User: How can a binder cover exposed hydrophobic side chains while also satisfying the arginines and loop backbone beside them? That is the problem at this site on thioredoxin from a Bacillota bacterium.

Target: MIALDKETWEQHIPNSTGWVVVDFWGPRCKPCLELMPEMERLAEKYGDKMTFYSLDTSKAMRLAISQGVMSLPVIAFYHNGEKKDELSGEFTAEDVEKKILELLG

Starting minibinder: SDRERAEAVLDYLADLLESGELKEFAKDPEAFRRFMRRLRRLAERLAEEKAEEIAEELREFADQAERWLDREERRRRRR

In silico complex, binder last:
Amino acid sequence: MIALDKETWEQHIPNSTGWVVVDFWGPRCKPCLELMPEMERLAEKYGDKMTFYSLDTSKAMRLAISQGVMSLPVIAFYHNGEKKDELSGEFTAEDVEKKILELLG
Amino acid sequence: SDRERAEAVLDYLADLLESGELKEFAKDPEAFRRFMRRLRRLAERLAEEKAEEIAEELREFADQAERWLDREERRRRRR
């Protein structure tokens, strides 16, 4: 996955075309860290159909909250720069893949 | 120093966001807004002591957190 920060977010997300997946995570979020290997696998599997980014919220809290992220983990889905959907709370990598397939459908 | 204390507060806020406790805290809107006012007062002290970068971080956090709460409250009324 491509790591974003608050500066590169503005360069990539608002002007993106097609499907974008953003993994909001933090170093103190154990479920985020456990999900990360699965997200890297999905990024390899679907990388030619969607662009996968990650954002360390501990270094970009204002940005995360502006996107409606108030707890972790969150996987958010954008299409042509517009947020379309998200997974939050309790979810698995299987749930993420199901959502990917639904959106690509 | 006040700068070091403010940095510890930012780390604490990151912990709250990452654990989901910030969202749980927001379930008491009065207490949540009271806490954000305390963050803004700390930001004012830091600005007076020329720690403007940290002061801005605290103000922006509080602003975004309250905007989220306002949107959440409006969304709930429409359901």

Model: The starting design sets L13, L17, L22, F61 and W68 against a patch formed by the target's M61, I65 and M70. Around it, binder D15 and E18 pair with target R28, and binder E60 with target R62. All structures and binding outcomes here are computed predictions, not measurements. Each mutant is compared with the working design, the best one so far.

User: Estimate whether E18D improves, impairs or maintains binding.

Model: It likely maintains predicted binding, and the working design keeps E18. The glutamate touches target G26 and L72, forms a salt bridge with R28, and hydrogen-bonds to the backbone of R28 and C29. The shorter aspartate loses R28 but keeps the C29 bond and adds a backbone hydrogen bond with target L72, which may compensate.

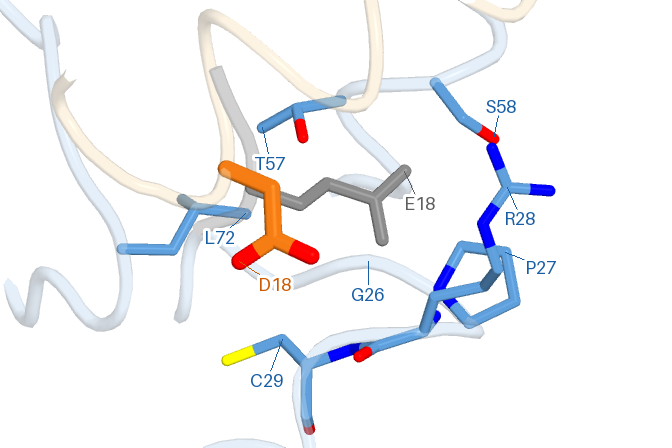
E18D is shown near target R28, C29 and L72, with the old side chain gray, the new one orange and target residues blue. Here and below, any dashes link polar atoms that lie close in one sampled model; some don't hold up in repeat predictions, and the text doesn't count them.

User: True or false: with L17W, the binder no longer binds as well as the working design.

Model: True, it is predicted to bind far less well. L17 lies against target M61 and M70, whereas the mutant cannot be placed reliably on the target. The indole is probably too bulky for that space, so leucine stays.

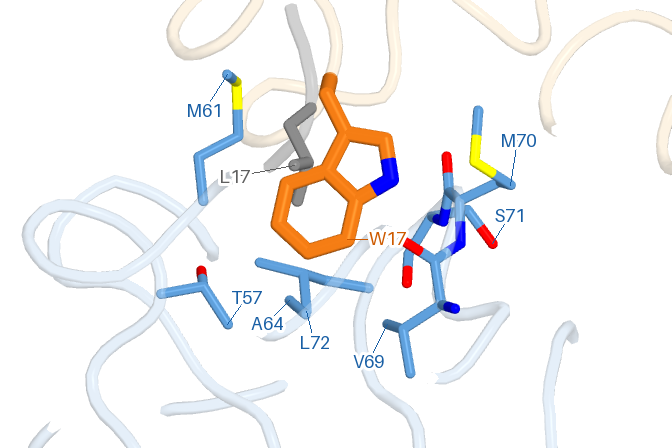
L17W is shown with target M61, M70 and L72.

User: What's the verdict on E18V+L22M?

Model: Unfavourable, with far weaker predicted binding. E18 normally bonds to the target's R28 and C29, and L22 rests on target M70, but this mutant has no dependable pose. Valine cannot make the glutamate's side-chain hydrogen bonds, a plausible cause, though the methionine may contribute.

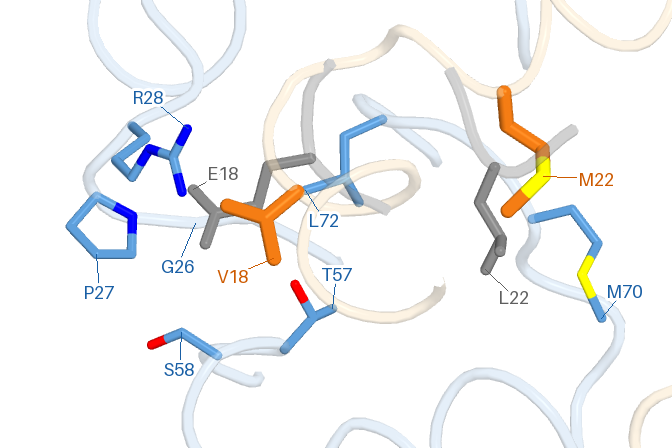
E18V+L22M is shown with target R28, M70 and L72.

User: With Q64E, is binding tightened or loosened?

Model: Tightened, by the look of the prediction. Like glutamine, glutamate lies against target R62, I65 and S66, but it adds a salt bridge with R62. Gaining a complementary charge with almost no change in shape probably explains the benefit. E64 enters the working design.

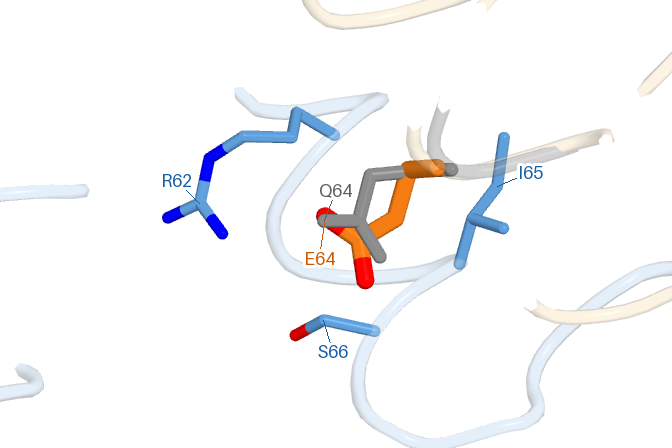
Q64E is shown with target R62, I65 and S66.

User: Estimate what L13F+E60L does to binding.

Model: It is predicted to impair it severely, and is set aside. L13 sits on target M61 and E60 on target R62, while their replacements only graze those residues. Binder A14, K23 and E64 also lose packing, despite some new contacts for D15 and L17. The larger ring, the missing acid or both could be responsible.

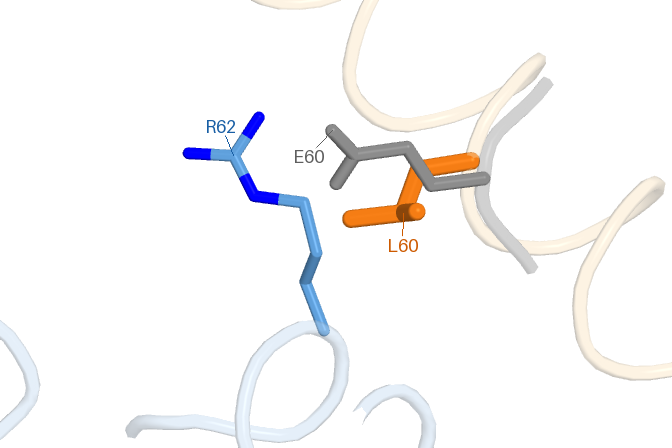
E60L is shown beside target R62, with the old binder laid onto the new pose.

User: True or false: K23R weakens binding.

Model: False; it is expected to bind about as well. Both side chains lean on target M70, presumably through their similar hydrocarbon stems. K23 stays.

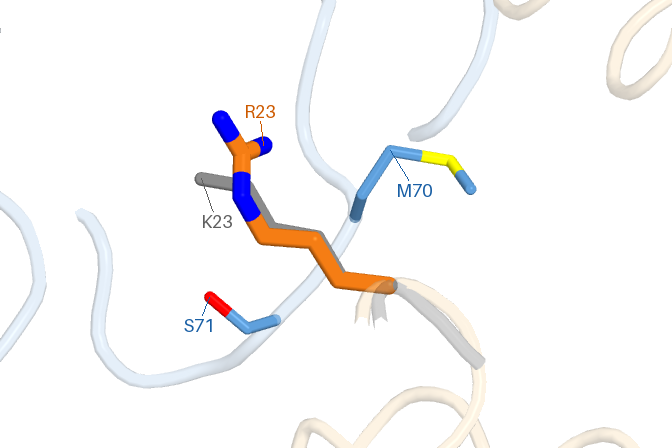
K23R is shown with target M70 and S71.

User: What's the verdict on E30R+L42F?

Model: Favourable: predicted binding improves, and both are carried forward. These positions in the binder's third helix make no lasting target contact before or after. Elsewhere, binder E57 regains a salt bridge with target K6 seen in the starting design. The effect may be indirect, and neither mutation can be credited alone.

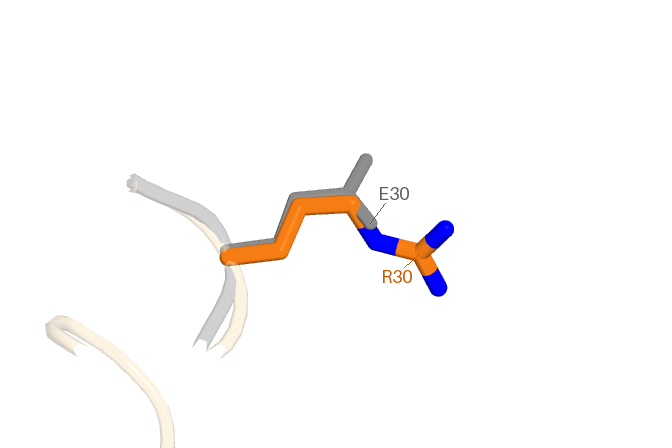
E30R is shown with no target residue close enough to draw.

User: Does A14E+E60L tighten or loosen binding?

Model: It loosens modelled binding greatly, so neither is kept. Position 14 still meets target S58 and position 60 still meets target R62, but binder E64 loses its salt bridge to that arginine. Both mutants containing E60L fare badly, suggesting that an acid helps there, although E60L is never tested alone.

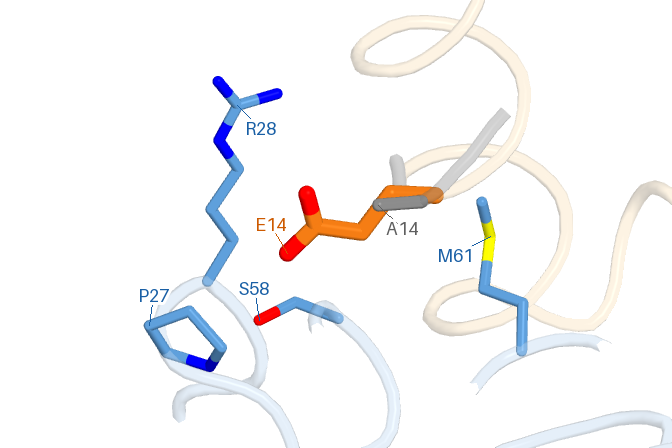
A14E is shown with target R28, S58 and M61.

User: Would you estimate that K23R+E64K improves, impairs or maintains binding?

Model: It likely impairs predicted binding, and is dropped. R23 trades packing on target M70 for a hydrogen bond to S71. K64 still touches target I65 but loses S66 and R62, salt bridge included. Since K23R alone is neutral, the likelier cause is the positive charge introduced near target R62.

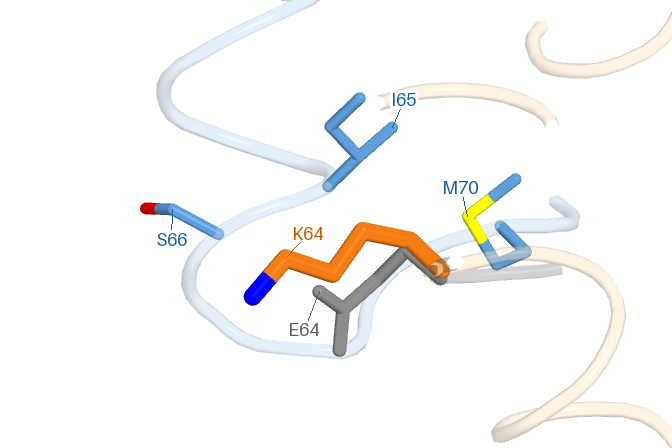
E64K is shown with target I65, S66 and M70, with the old binder laid onto the new pose.

User: True or false: with D15S, the binder falls behind the working design.

Model: False; computed binding is about the same, so D15 is retained here. Aspartate on the first helix forms a salt bridge with target R28, which serine hardly reaches. That bridge seems dispensable, perhaps because binder E18 also pairs with the arginine.

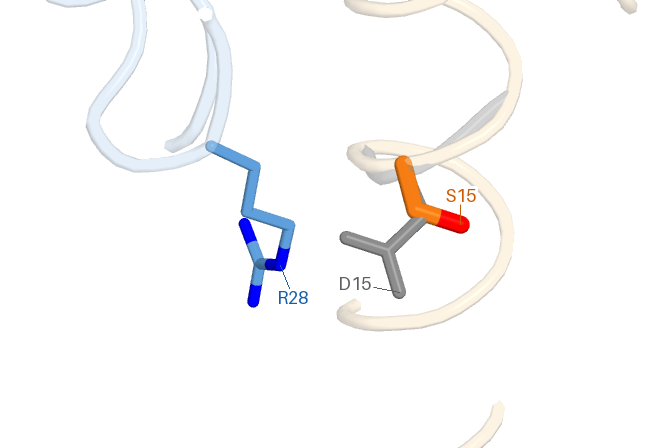
D15S is shown beside target R28.

User: And the verdict on K50G?

Model: Very favourable: predicted binding improves greatly, and G50 joins the working design. Neither residue at this loop position has a stable contact with the target, and the bridge from binder E57 to target K6 disappears, so contacts do not explain the gain. Glycine may allow a turn that seats the helices better.

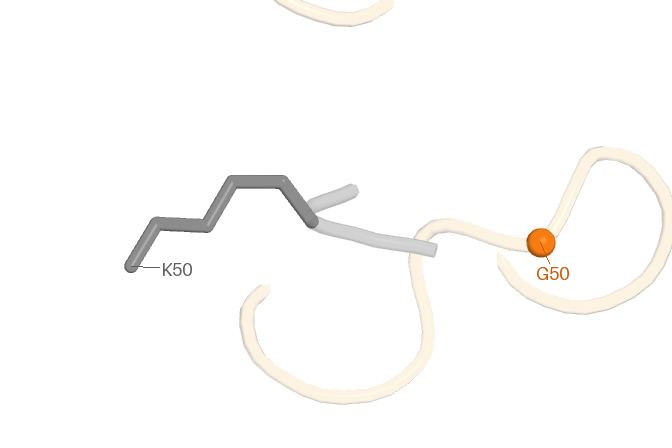
K50G is shown with the old binder laid onto the new pose and no target residue near enough to draw.

User: With F61Y+A65L, is binding tighter or looser?

Model: Much looser in the prediction, so both are discarded. F61 covers target M61 and I65, while tyrosine meets M61 and R62. A65 only brushes target I65, while leucine presses on I65 and M70. The salt bridge to target R62 passes from binder E64 to E60. Added bulk, a hydroxyl in a hydrophobic area, or both may disturb the fourth helix's fit.

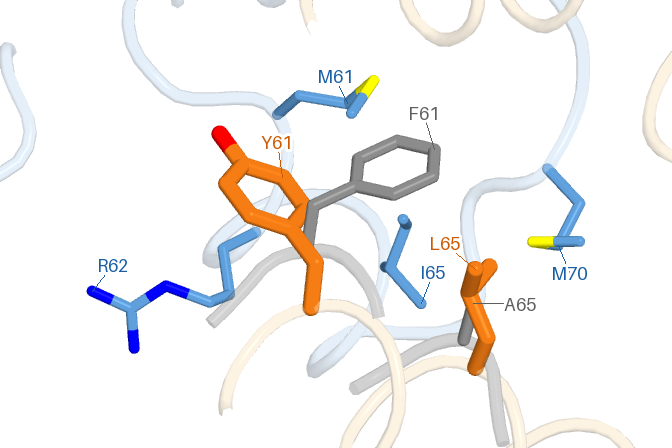
F61Y+A65L is shown with target M61, R62, I65 and M70.

User: Estimate the effect of D15S+R79Q.

Model: It likely improves predicted binding, and both are adopted. Serine gives up most of the aspartate's contact with target R28, and the binder's terminal residue 79 has no persistent target contact in either form. D15S alone is neutral in an earlier background, which points to R79Q or the combination, but the contacts offer no explanation.

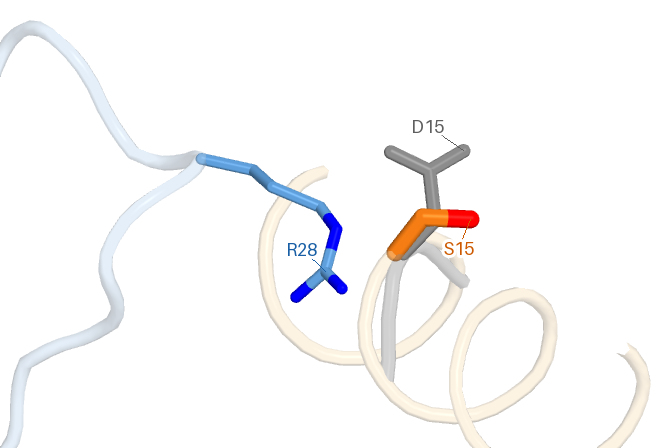
D15S is shown next to target R28.

User: True or false: E18I+E64N binds less well than the working design.

Model: True, and by a wide predicted margin, with no trustworthy pose. The mutations remove both the acid that bonds to target R28 and C29 and the acid that bridges to target R62. Either loss could matter, and both glutamates stay.

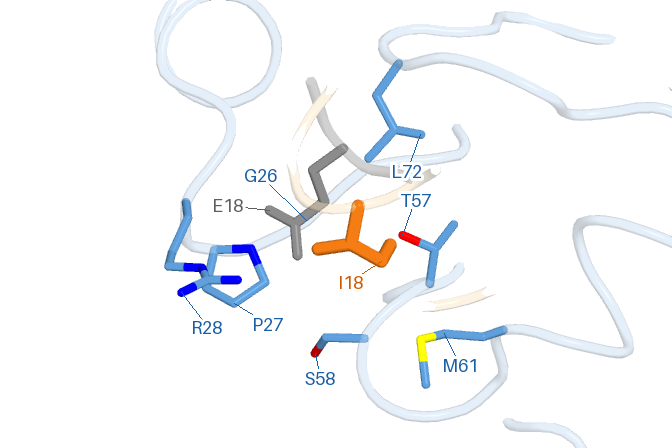
E18I is shown with target G26, R28 and L72.

User: What's the verdict on L17F+E64D?

Model: Unfavourable, with much weaker modelled binding, so it is not kept. Phenylalanine reaches beyond target M61 and M70 to T57, I65, V69 and L72, but binder L13 and A14 lose their contacts. The shorter D64 keeps only target I65 and loses the R62 bridge. The ring may wedge the first helix away, though its effect cannot be separated from the aspartate's.

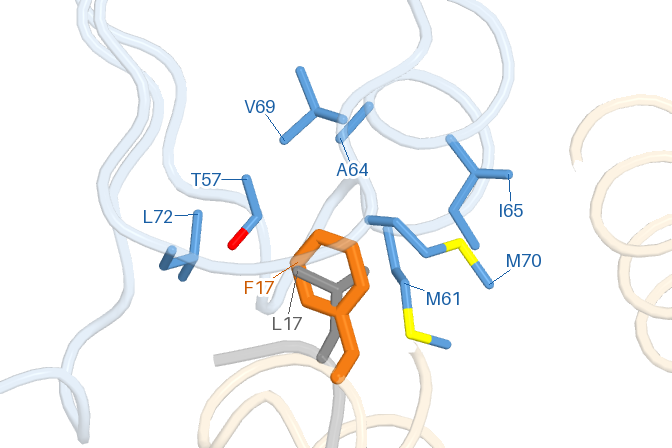
L17F is shown among target T57, M61, I65, V69, M70 and L72.

User: Is binding tightened or loosened by S15Y+K23L?

Model: Seemingly neither, going by the prediction, and the working design is unchanged. Tyrosine, like serine, scarcely meets target R28. Leucine keeps the lysine's contact with target M70 and adds S71, suggesting that position 23 needs no charge.

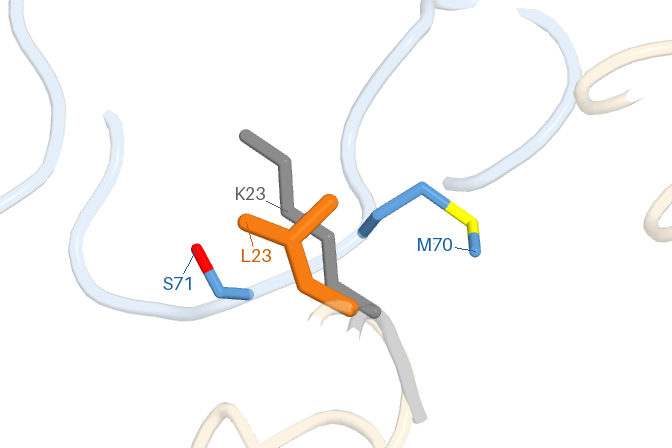
K23L is shown with target M70 and S71.

User: Estimate whether L17I improves, impairs or maintains binding.

Model: It is expected to maintain it, so L17 remains. Isoleucine keeps target M61, exchanges M70 for I65, and makes a backbone hydrogen bond with target L72. Alongside the aromatic mutants, this suggests that a medium-sized aliphatic side chain suits the space.

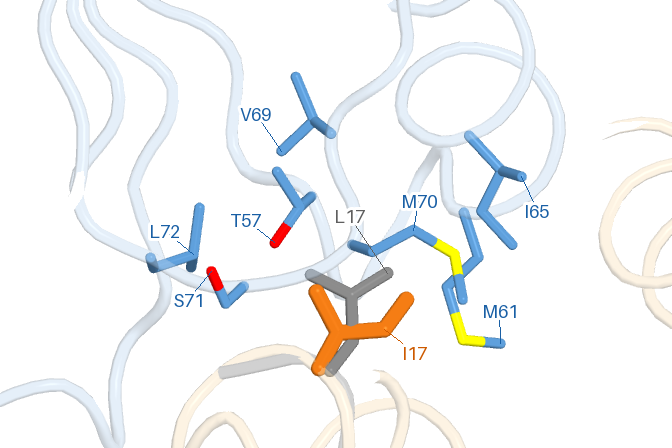
L17I is shown with target M61, I65, M70 and L72.

User: True or false: L22F costs the binder some affinity.

Model: True, it is predicted to bind less well, and L22 stays. Both residues rest on target M70, so the contacts leave the loss unexplained. The rigid ring may fit the methionine less comfortably.

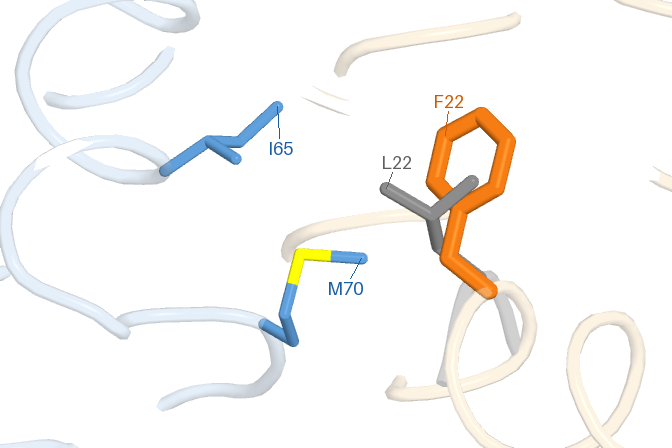
L22F is shown with target I65 and M70.

User: Which design is best overall?

Model: The one carrying D15S+E30R+L42F+K50G+Q64E+R79Q. It is predicted to bind far better than the start, with a confidently modelled interface.

Final sequence: SDRERAEAVLDYLASLLESGELKEFAKDPRAFRRFMRRLRRFAERLAEEGAEEIAEELREFADEAERWLDREERRRRRQ

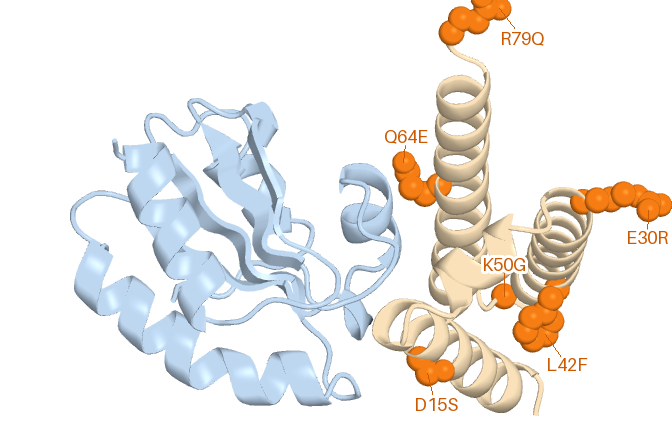
The final complex shows the target in pale blue and the binder in pale orange, with side chains that differ from the start as orange spheres.

User: What does this target want from a binder?

Model: The predictions favour a closely fitted hydrophobic centre, with binder L13, L17, L22, F61 and W68 covering target M61, I65 and M70. Leucine or isoleucine suits position 17, and leucine suits 22.

They also favour acids on both flanks: glutamate or aspartate at 18 for the backbone of target C29, glutamate at 64 for target R62, and probably glutamate at 60. Binder positions 15 and 23 tolerate variety, and changes away from the interface, such as glycine at 50, can help considerably.

The predictions argue against tryptophan at 17 and phenylalanine at 22. With less certainty, because the mutations come in pairs, they also discourage extra bulk at 13, 14, 61 or 65, phenylalanine at 17, hydrophobic residues at 18 or 60, and a shorter or positively charged side chain at 64.